Client: The target is a putative N-acetylmuramoyl-L-alanine amidase from Enterobacterales: MAHADIAPQRKDDPGPLFPWQQLAQQGIGAWPDAQRVNFYLAGRAPHTPVDTASLLELLARYGYDVKPDMTPREQRRVIMAFQMHFRPTLYNGEADAETQAIAEALLEKYGQD

The starting nanobody, numbered sequentially, is: QVQLQESGGGLVQAGGSLRLSCAASERIFSRKAMGWFRQGPGKEREFAAAITGILGIPYYADSVKGRFTISRDNDKNTVYLQMNSLKPDDTAVYYCAAFRYLGGPERYRADLADYWGQGTQVTVSS

This is the structural model for those sequences.
């Protein structure tokens, strides 16, 4: 399930209006637990900038296509693809605390040791 | 019980160098961020350096930046800390740590590490 639910950055991926959260509530696909996102957010404002390279490390661990020498534009595209799936309210491709917290919560819930 | 084993500590004069090693099981080491923390006399354990599991991105505390270099050898499941230009203030027990699910440098805190070694003493004389 987790590997099938990882949304690679491809040009045919569903847009941000796709109901990933509703599908996960029915047992289809992955979604982070809100309480665990809040735990990892740790009181920071959601748009607080975080280290882009460390966020990309989390996304790579989750299964997104991250390469070691990506351009800033390529990096933004990977982050945007993740946000379109898991934070569709704002998918600007910027590394922020909420995006990081979502990635951490997903890895906790679905990640392999 | 987690198996992280530090080595390479010792006594060195100021300005000298040491290389610390931390061997881990593949289960703990593979794809995980590895780090070094240190605890000086009467102080809390503090972050020194970390390296991420997949992309190999190093992070350093400001107090060691430019003097310490962290690296990892995935074939040997070992993380290294090369410590150059050592100062008396670097005197501490150095602990290896592993992190299951953490990202950036704001997360490399002692209370968030999942696995710890037993520590190796580094003493820097004047």
């Amino acid at each position: 399930m987790a590997h099938a639910d990882i949304a690679p950055q491809r040009k045919d991926d569903p847009g941000p209006l796709f109901p990933w959260q509703q599908l996960a509530q029915q047992g289809i696909g992955a979604w982070p637990d809100a309480q665990r996102v809040n735990f990892y957010l740790a009181g920071r404002a959601p748009h607080t900038p975080v280290d882009t390279a460390s966020l990309l490390e989390l996304l790579a661990r989750y299964g997104y296509d991250v390469k070691p020498d990506m351009t800033p534009r390529e990096q933004r595209r990977v982050i945007m693809a993740f946000q379109m799936h898991f934070r569709p309210t704002l998918y600007n491709g910027e590394a922020d605390a909420e995006t990081q917290a979502i990635a951490e919560a997903l890895l906790e819930k679905y990640g392999q040791d | 019980q987690v198996q992280l084993q530090e080595s390479g500590g010792g006594l060195v004069q100021a300005g000298g160098s040491l290389r610390l090693s931390c061997a881990a099981s593949e289960r703990i080491f593979s794809r995980k961020a590895m780090g070094w923390f240190r605890q000086g006399p009467g102080k809390e354990r503090e972050f020194a350096a970390a390296i991420t599991g997949i992309l190999g991105i190093p992070y350093y505390a400001d107090s060691v930046k430019g003097r310490f270099t962290i690296s990892r050898d995935n074939d040997k499941n070992t993380v290294y800390l090369q410590m150059n230009s050592l100062k008396p203030d670097d005197t501490a027990v150095y602990y290896c740590a592993a992190f299951r699910y953490l990202g950036g440098p704001e997360r490399y805190r002692a209370d968030l590490a999942d696995y710890w070694g037993q520590g190796t003493q580094v003493t820097v004389s004047s």

Consultant: All structures and binding outcomes here are computed predictions, not measurements.

Client: Do T52K and I54V together strengthen or weaken the complex?

Consultant: They are predicted to weaken it greatly. In the starting binder's CDR2 loop, Thr52 hydrogen-bonds to target Glu57, while Ile54 rests against target Glu57, Ala60 and Arg61. The variant cannot be placed reliably, so its contacts are unknown. The starting design remains the current lead.

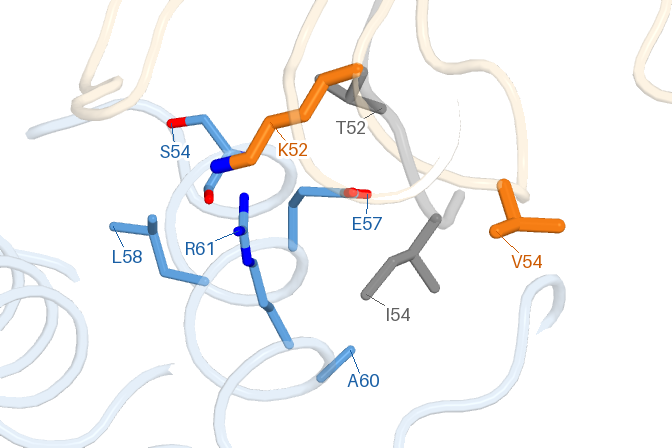
T52K and I54V are overlaid on the earlier pose near target Glu57, Ala60 and Arg61, with old side chains gray, new ones orange and target residues blue. In every panel, a dashed line is a polar contact in that particular model; the discussion ignores those that don't recur across predictions.

Client: True or false: a variant with R31K, K32Y and G53S binds about as well as the current lead?

Consultant: True, as modelled, so the changes are not kept. In CDR1, Lys31 hydrogen-bonds to the backbone of target Gln112, where Arg31 bonds to that of Arg61. Tyr32 removes a positive charge near target Arg61 and bonds to Asp113, and Ser53 adds a bond to target Glu57. These new bonds bring no evident net gain.

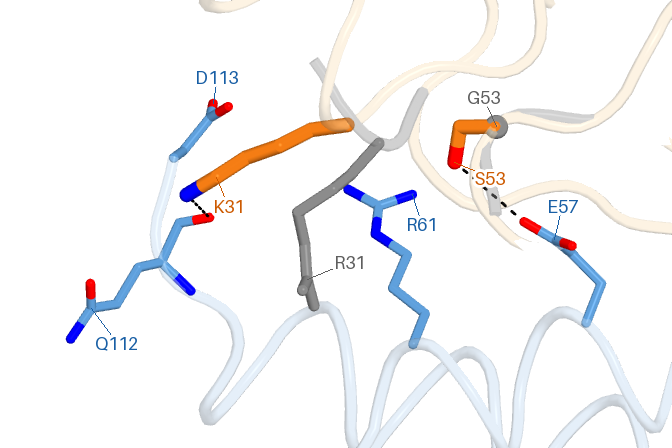
R31K and G53S are shown with target Glu57, Arg61, Gln112 and Asp113.

Client: Should Y59E bind worse than the current lead?

Consultant: Yes, it is predicted to bind worse. Binder Tyr59 hydrogen-bonds to target Asp51. The variant has no dependable pose, but glutamate would put one negative charge near another, a plausible source of repulsion.

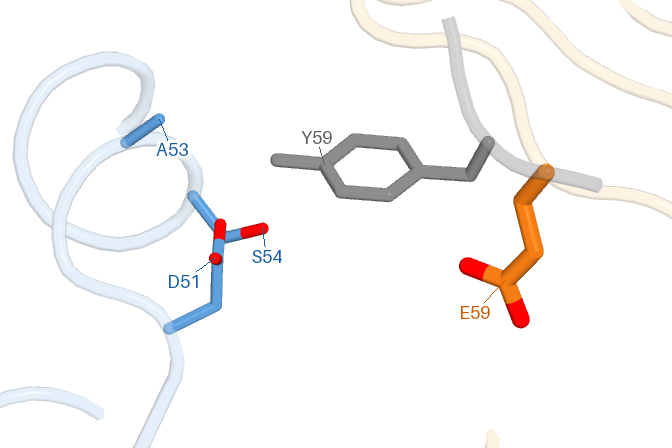
Y59E is shown with target Asp51, Ala53 and Ser54.

Client: Would you expect K32Y with G103V to loosen the binder's hold?

Consultant: No, the predicted hold tightens, and this becomes the current lead. Tyr32 lies against target Arg61, replacing a like-charged lysine. In CDR3, Gly103 only grazes the surface, whereas Val103 nestles against target Ser54, Glu57 and Leu58. Binder Leu102 also gains contact with target Glu104, though binder Gly104 loses a backbone bond. Fuller packing and less repulsion may both contribute.

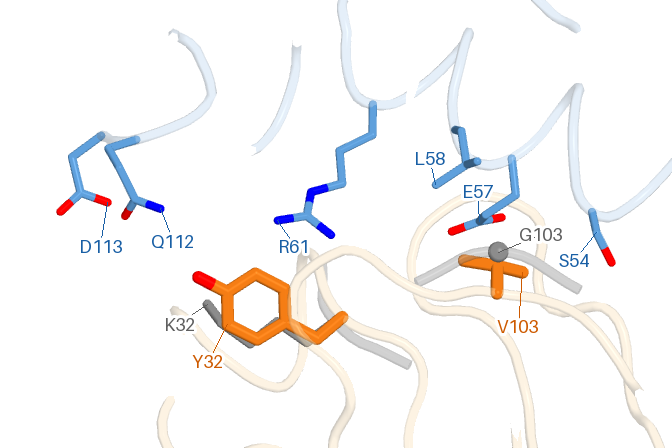
G103V and K32Y are shown with target Ser54, Glu57, Leu58 and Arg61.

Client: Does I57T strengthen or weaken the complex?

Consultant: It strengthens the modelled complex and is carried forward. Binder Ile57 packs against target Ala53, which the smaller threonine only brushes here. A polar side chain may suit this spot, but the contacts do not explain the gain.

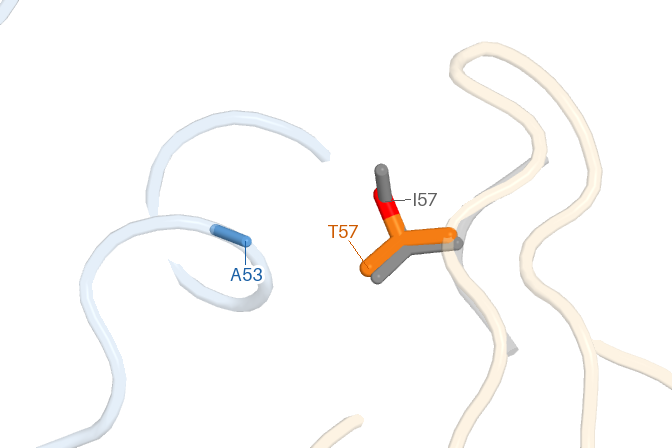
I57T is shown with target Ala53.

Client: True or false: P58T with V103G leaves binding about the same?

Consultant: False; predicted binding is far worse. Neither proline nor threonine at binder position 58 keeps steady contact. Gly103 trades valine's packing for backbone bonds to target Gln100 and Glu104, and binder Leu102 loses contact with target Tyr40 and Glu104. Lost packing is a likely cause, though removing proline could also unsettle CDR2.

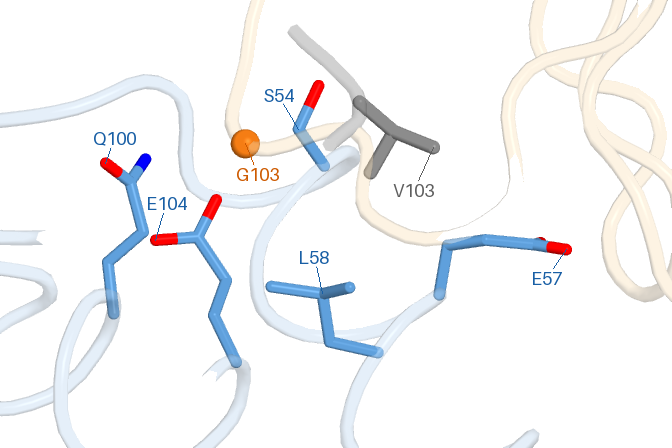
V103G is shown with target Ser54, Glu57, Leu58, Gln100 and Glu104.

Client: Should Y32D with I54Y bind worse than the current lead?

Consultant: Yes, by prediction. Asp32 scarcely reaches target Arg61, so an opposite charge does not recover the tyrosine's contact. Tyr54 keeps the backbone bond to target Glu57 and packs against Ala60 and Arg61, but no longer against Glu57. Either loss could matter.

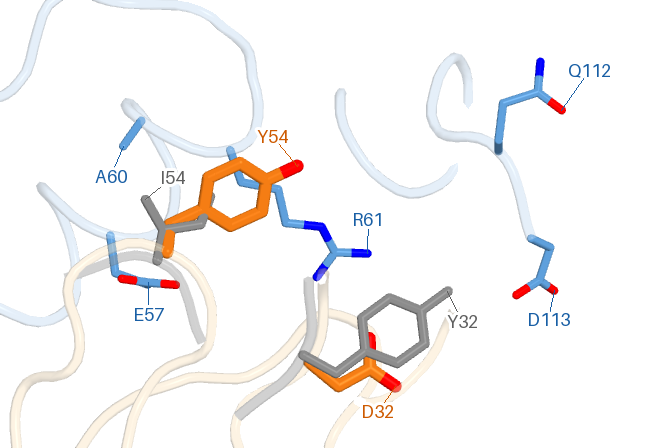
Y32D and I54Y are shown with target Glu57, Ala60 and Arg61.

Client: Would I54F, R100L and R107L together loosen the hold?

Consultant: Yes, the computed hold loosens sharply, with no reliable pose. Binder Arg100 and Arg107 form salt bridges with target Asp113 and Glu104 respectively, which leucine cannot do. Phenylalanine may also crowd the space Ile54 occupies. This trial cannot separate those effects.

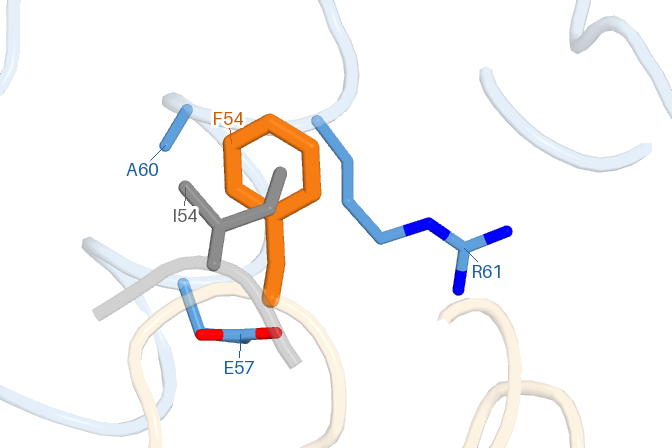
I54F is shown with target Glu57, Ala60 and Arg61.

Client: Does T52F strengthen or weaken the complex?

Consultant: It is predicted to weaken it greatly, leaving the binder's placement uncertain. Thr52 both touches and hydrogen-bonds to target Glu57. Phenylalanine lacks the hydroxyl and is much larger, so lost bonding and crowding are both plausible.

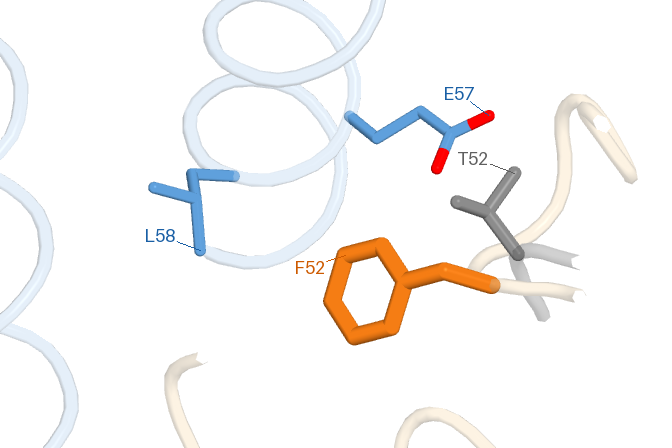
T52F is shown with target Glu57 and Leu58.

Client: True or false: a variant with R31K, A33N and G56R binds about as well as the current lead?

Consultant: False; it is predicted to bind better and becomes the current lead. Lys31 rests on target Arg61, replacing Arg31's bond to the backbone of target Gln112. Asn33 and Arg56 only skim target Glu57, adding little to what alanine and glycine offer. Binder Leu55 gains contact with target Lys67 and Pro68, while binder Leu102 leaves target Tyr40. The benefit may be indirect, and no single change can claim it.

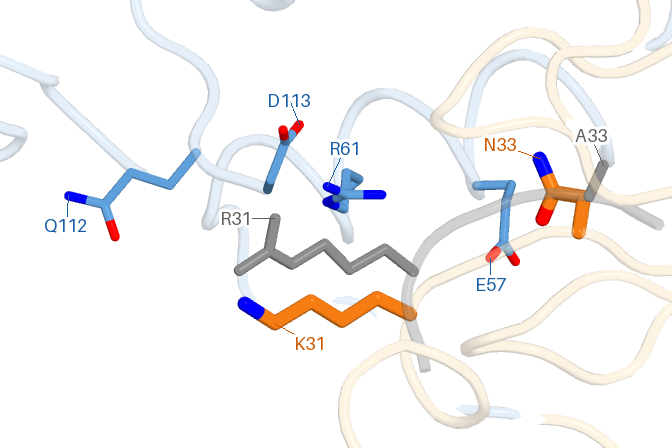
R31K and A33N are shown with target Glu57, Arg61 and Gln112.

Client: Should G53K with Y101R bind worse than the current lead?

Consultant: Yes, far worse in the prediction. Lys53 retains glycine's backbone bond to target Glu57. Arg101 still bonds to target Tyr40 and gains a salt bridge with Glu104, but gives up tyrosine's packing against Leu107 and Glu108. Binder Val103 also loses contact with target Glu57, and binder Arg100 now sits near the like-charged target Arg61. The new salt bridge apparently cannot compensate.

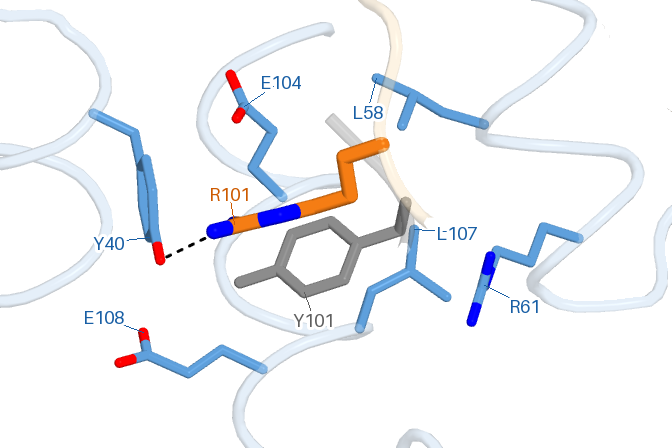
Y101R is shown with target Tyr40, Glu104, Leu107 and Glu108.

Client: Would you expect V103G alone to loosen the hold?

Consultant: Yes, the modelled hold loosens. Glycine again exchanges packing against target Ser54, Glu57 and Leu58 for backbone bonds to Gln100 and Glu104. Other hydrogen bonds appear, but binder Leu55 loses target Lys67 and Pro68, and binder Tyr101 loses its bond to target Tyr40. This trial isolates valine's contribution and suggests that its packing outweighs the added bonds.

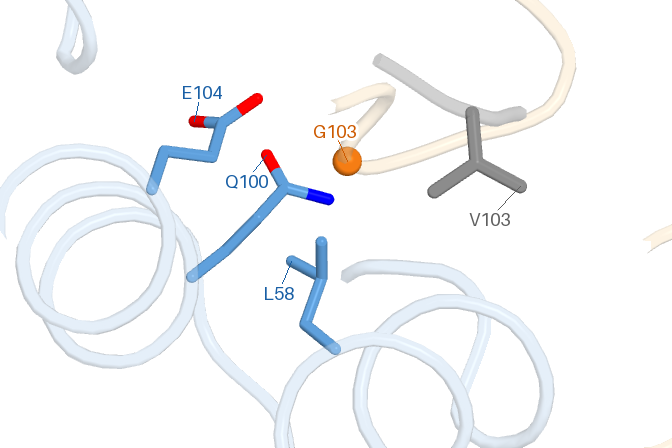
V103G is shown near target Leu58, Gln100 and Glu104, with the old binder overlaid on the new pose.

Client: Do T52S, L55F and G104L strengthen or weaken the complex?

Consultant: They weaken the predicted complex severely, and no trustworthy pose emerges. Serine keeps Thr52's hydroxyl but lacks its methyl group. Leu55 fits against target Leu56, Glu57, Val66, Lys67 and Pro68, where a ring may sit poorly, and replacing Gly104, beside target Ser54, could strain CDR3. Any of these might be responsible.

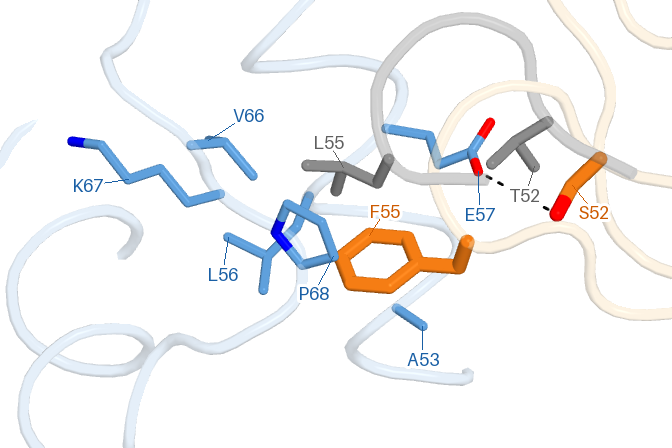
T52S and L55F are shown with target Leu56, Glu57, Val66, Lys67 and Pro68.

Client: True or false: Y32F, L55I and Y101S together leave binding about the same?

Consultant: False; computed binding is much worse. Phe32, like the tyrosine in the current lead, makes only glancing contact. Ile55 falls short of target Lys67 and Pro68. Ser101 loses the bond to target Tyr40 and the packing against Leu107 and Glu108. Thinner contact in both CDR2 and CDR3 probably explains the drop.

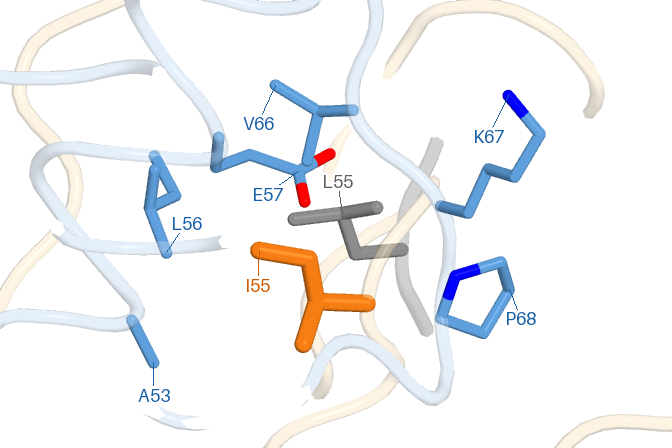
L55I is shown with target Leu56, Val66, Lys67 and Pro68.

Client: Should T57I with R107N bind worse than the current lead?

Consultant: Yes, it is expected to bind far worse. At binder position 57, both residues here pack against target Ala53. Asn107 makes no lasting contact, forfeiting arginine's salt bridge with target Glu104 and its bond to the Tyr40 backbone. That looks costly, although T57I also undoes an earlier gain.

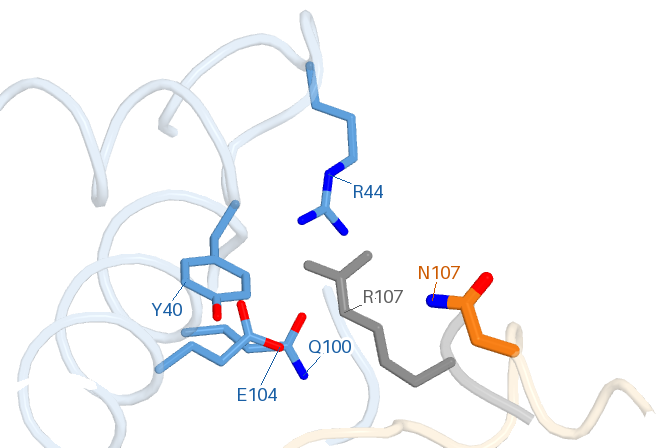
R107N is shown with target Tyr40, Arg44 and Glu104.

Client: Would I54V, L55K and T57P loosen the hold?

Consultant: Yes, the predicted hold loosens greatly, and the pose is unresolved. Valine shortens the side chain lying against target Ala60 and Arg61, lysine brings charge to leucine's largely nonpolar patch, and proline constrains the backbone beside target Ala53. Each could disturb CDR2.

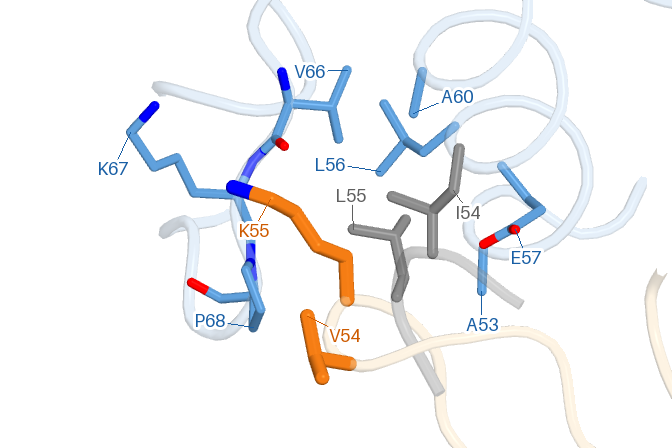
I54V and L55K are overlaid on the earlier pose near target Leu56, Glu57, Ala60 and Val66.

Client: Which design is best overall?

Consultant: The one carrying R31K, K32Y, A33N, G56R, I57T and G103V, predicted to bind far better than the start: QVQLQESGGGLVQAGGSLRLSCAASERIFSKYNMGWFRQGPGKEREFAAAITGILRTPYYADSVKGRFTISRDNDKNTVYLQMNSLKPDDTAVYYCAAFRYLVGPERYRADLADYWGQGTQVTVSS

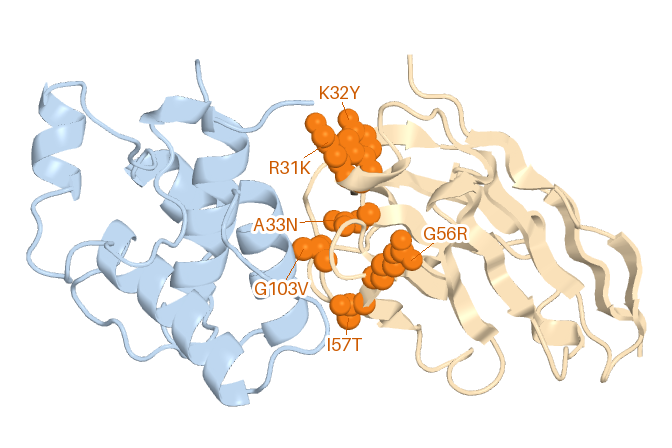
The final complex is shown with the target pale blue, the binder pale orange and the changed side chains as orange spheres.

Client: What does this target want from a binder?

Consultant: The predictions favor a CDR2 fitted around target Glu57, with Thr52's hydroxyl and the backbone of binder residues 53 to 55 supplying hydrogen bonds. Aliphatic Ile54 and Leu55 provide packing, Tyr59 bonds to target Asp51, and threonine is preferred to isoleucine at binder position 57.

In CDR3, they favor aromatic Tyr101, nonpolar Leu102 and Val103, and arginines at 100 and 107 pairing with target Asp113 and Glu104. Single changes support Thr52, Thr57, Tyr59 and Val103; the rest is inferred from contacts and combined changes.

They argue against bulk at binder position 52, an acid at 59, glycine at 103, and generally against trading close packing for extra polar contacts.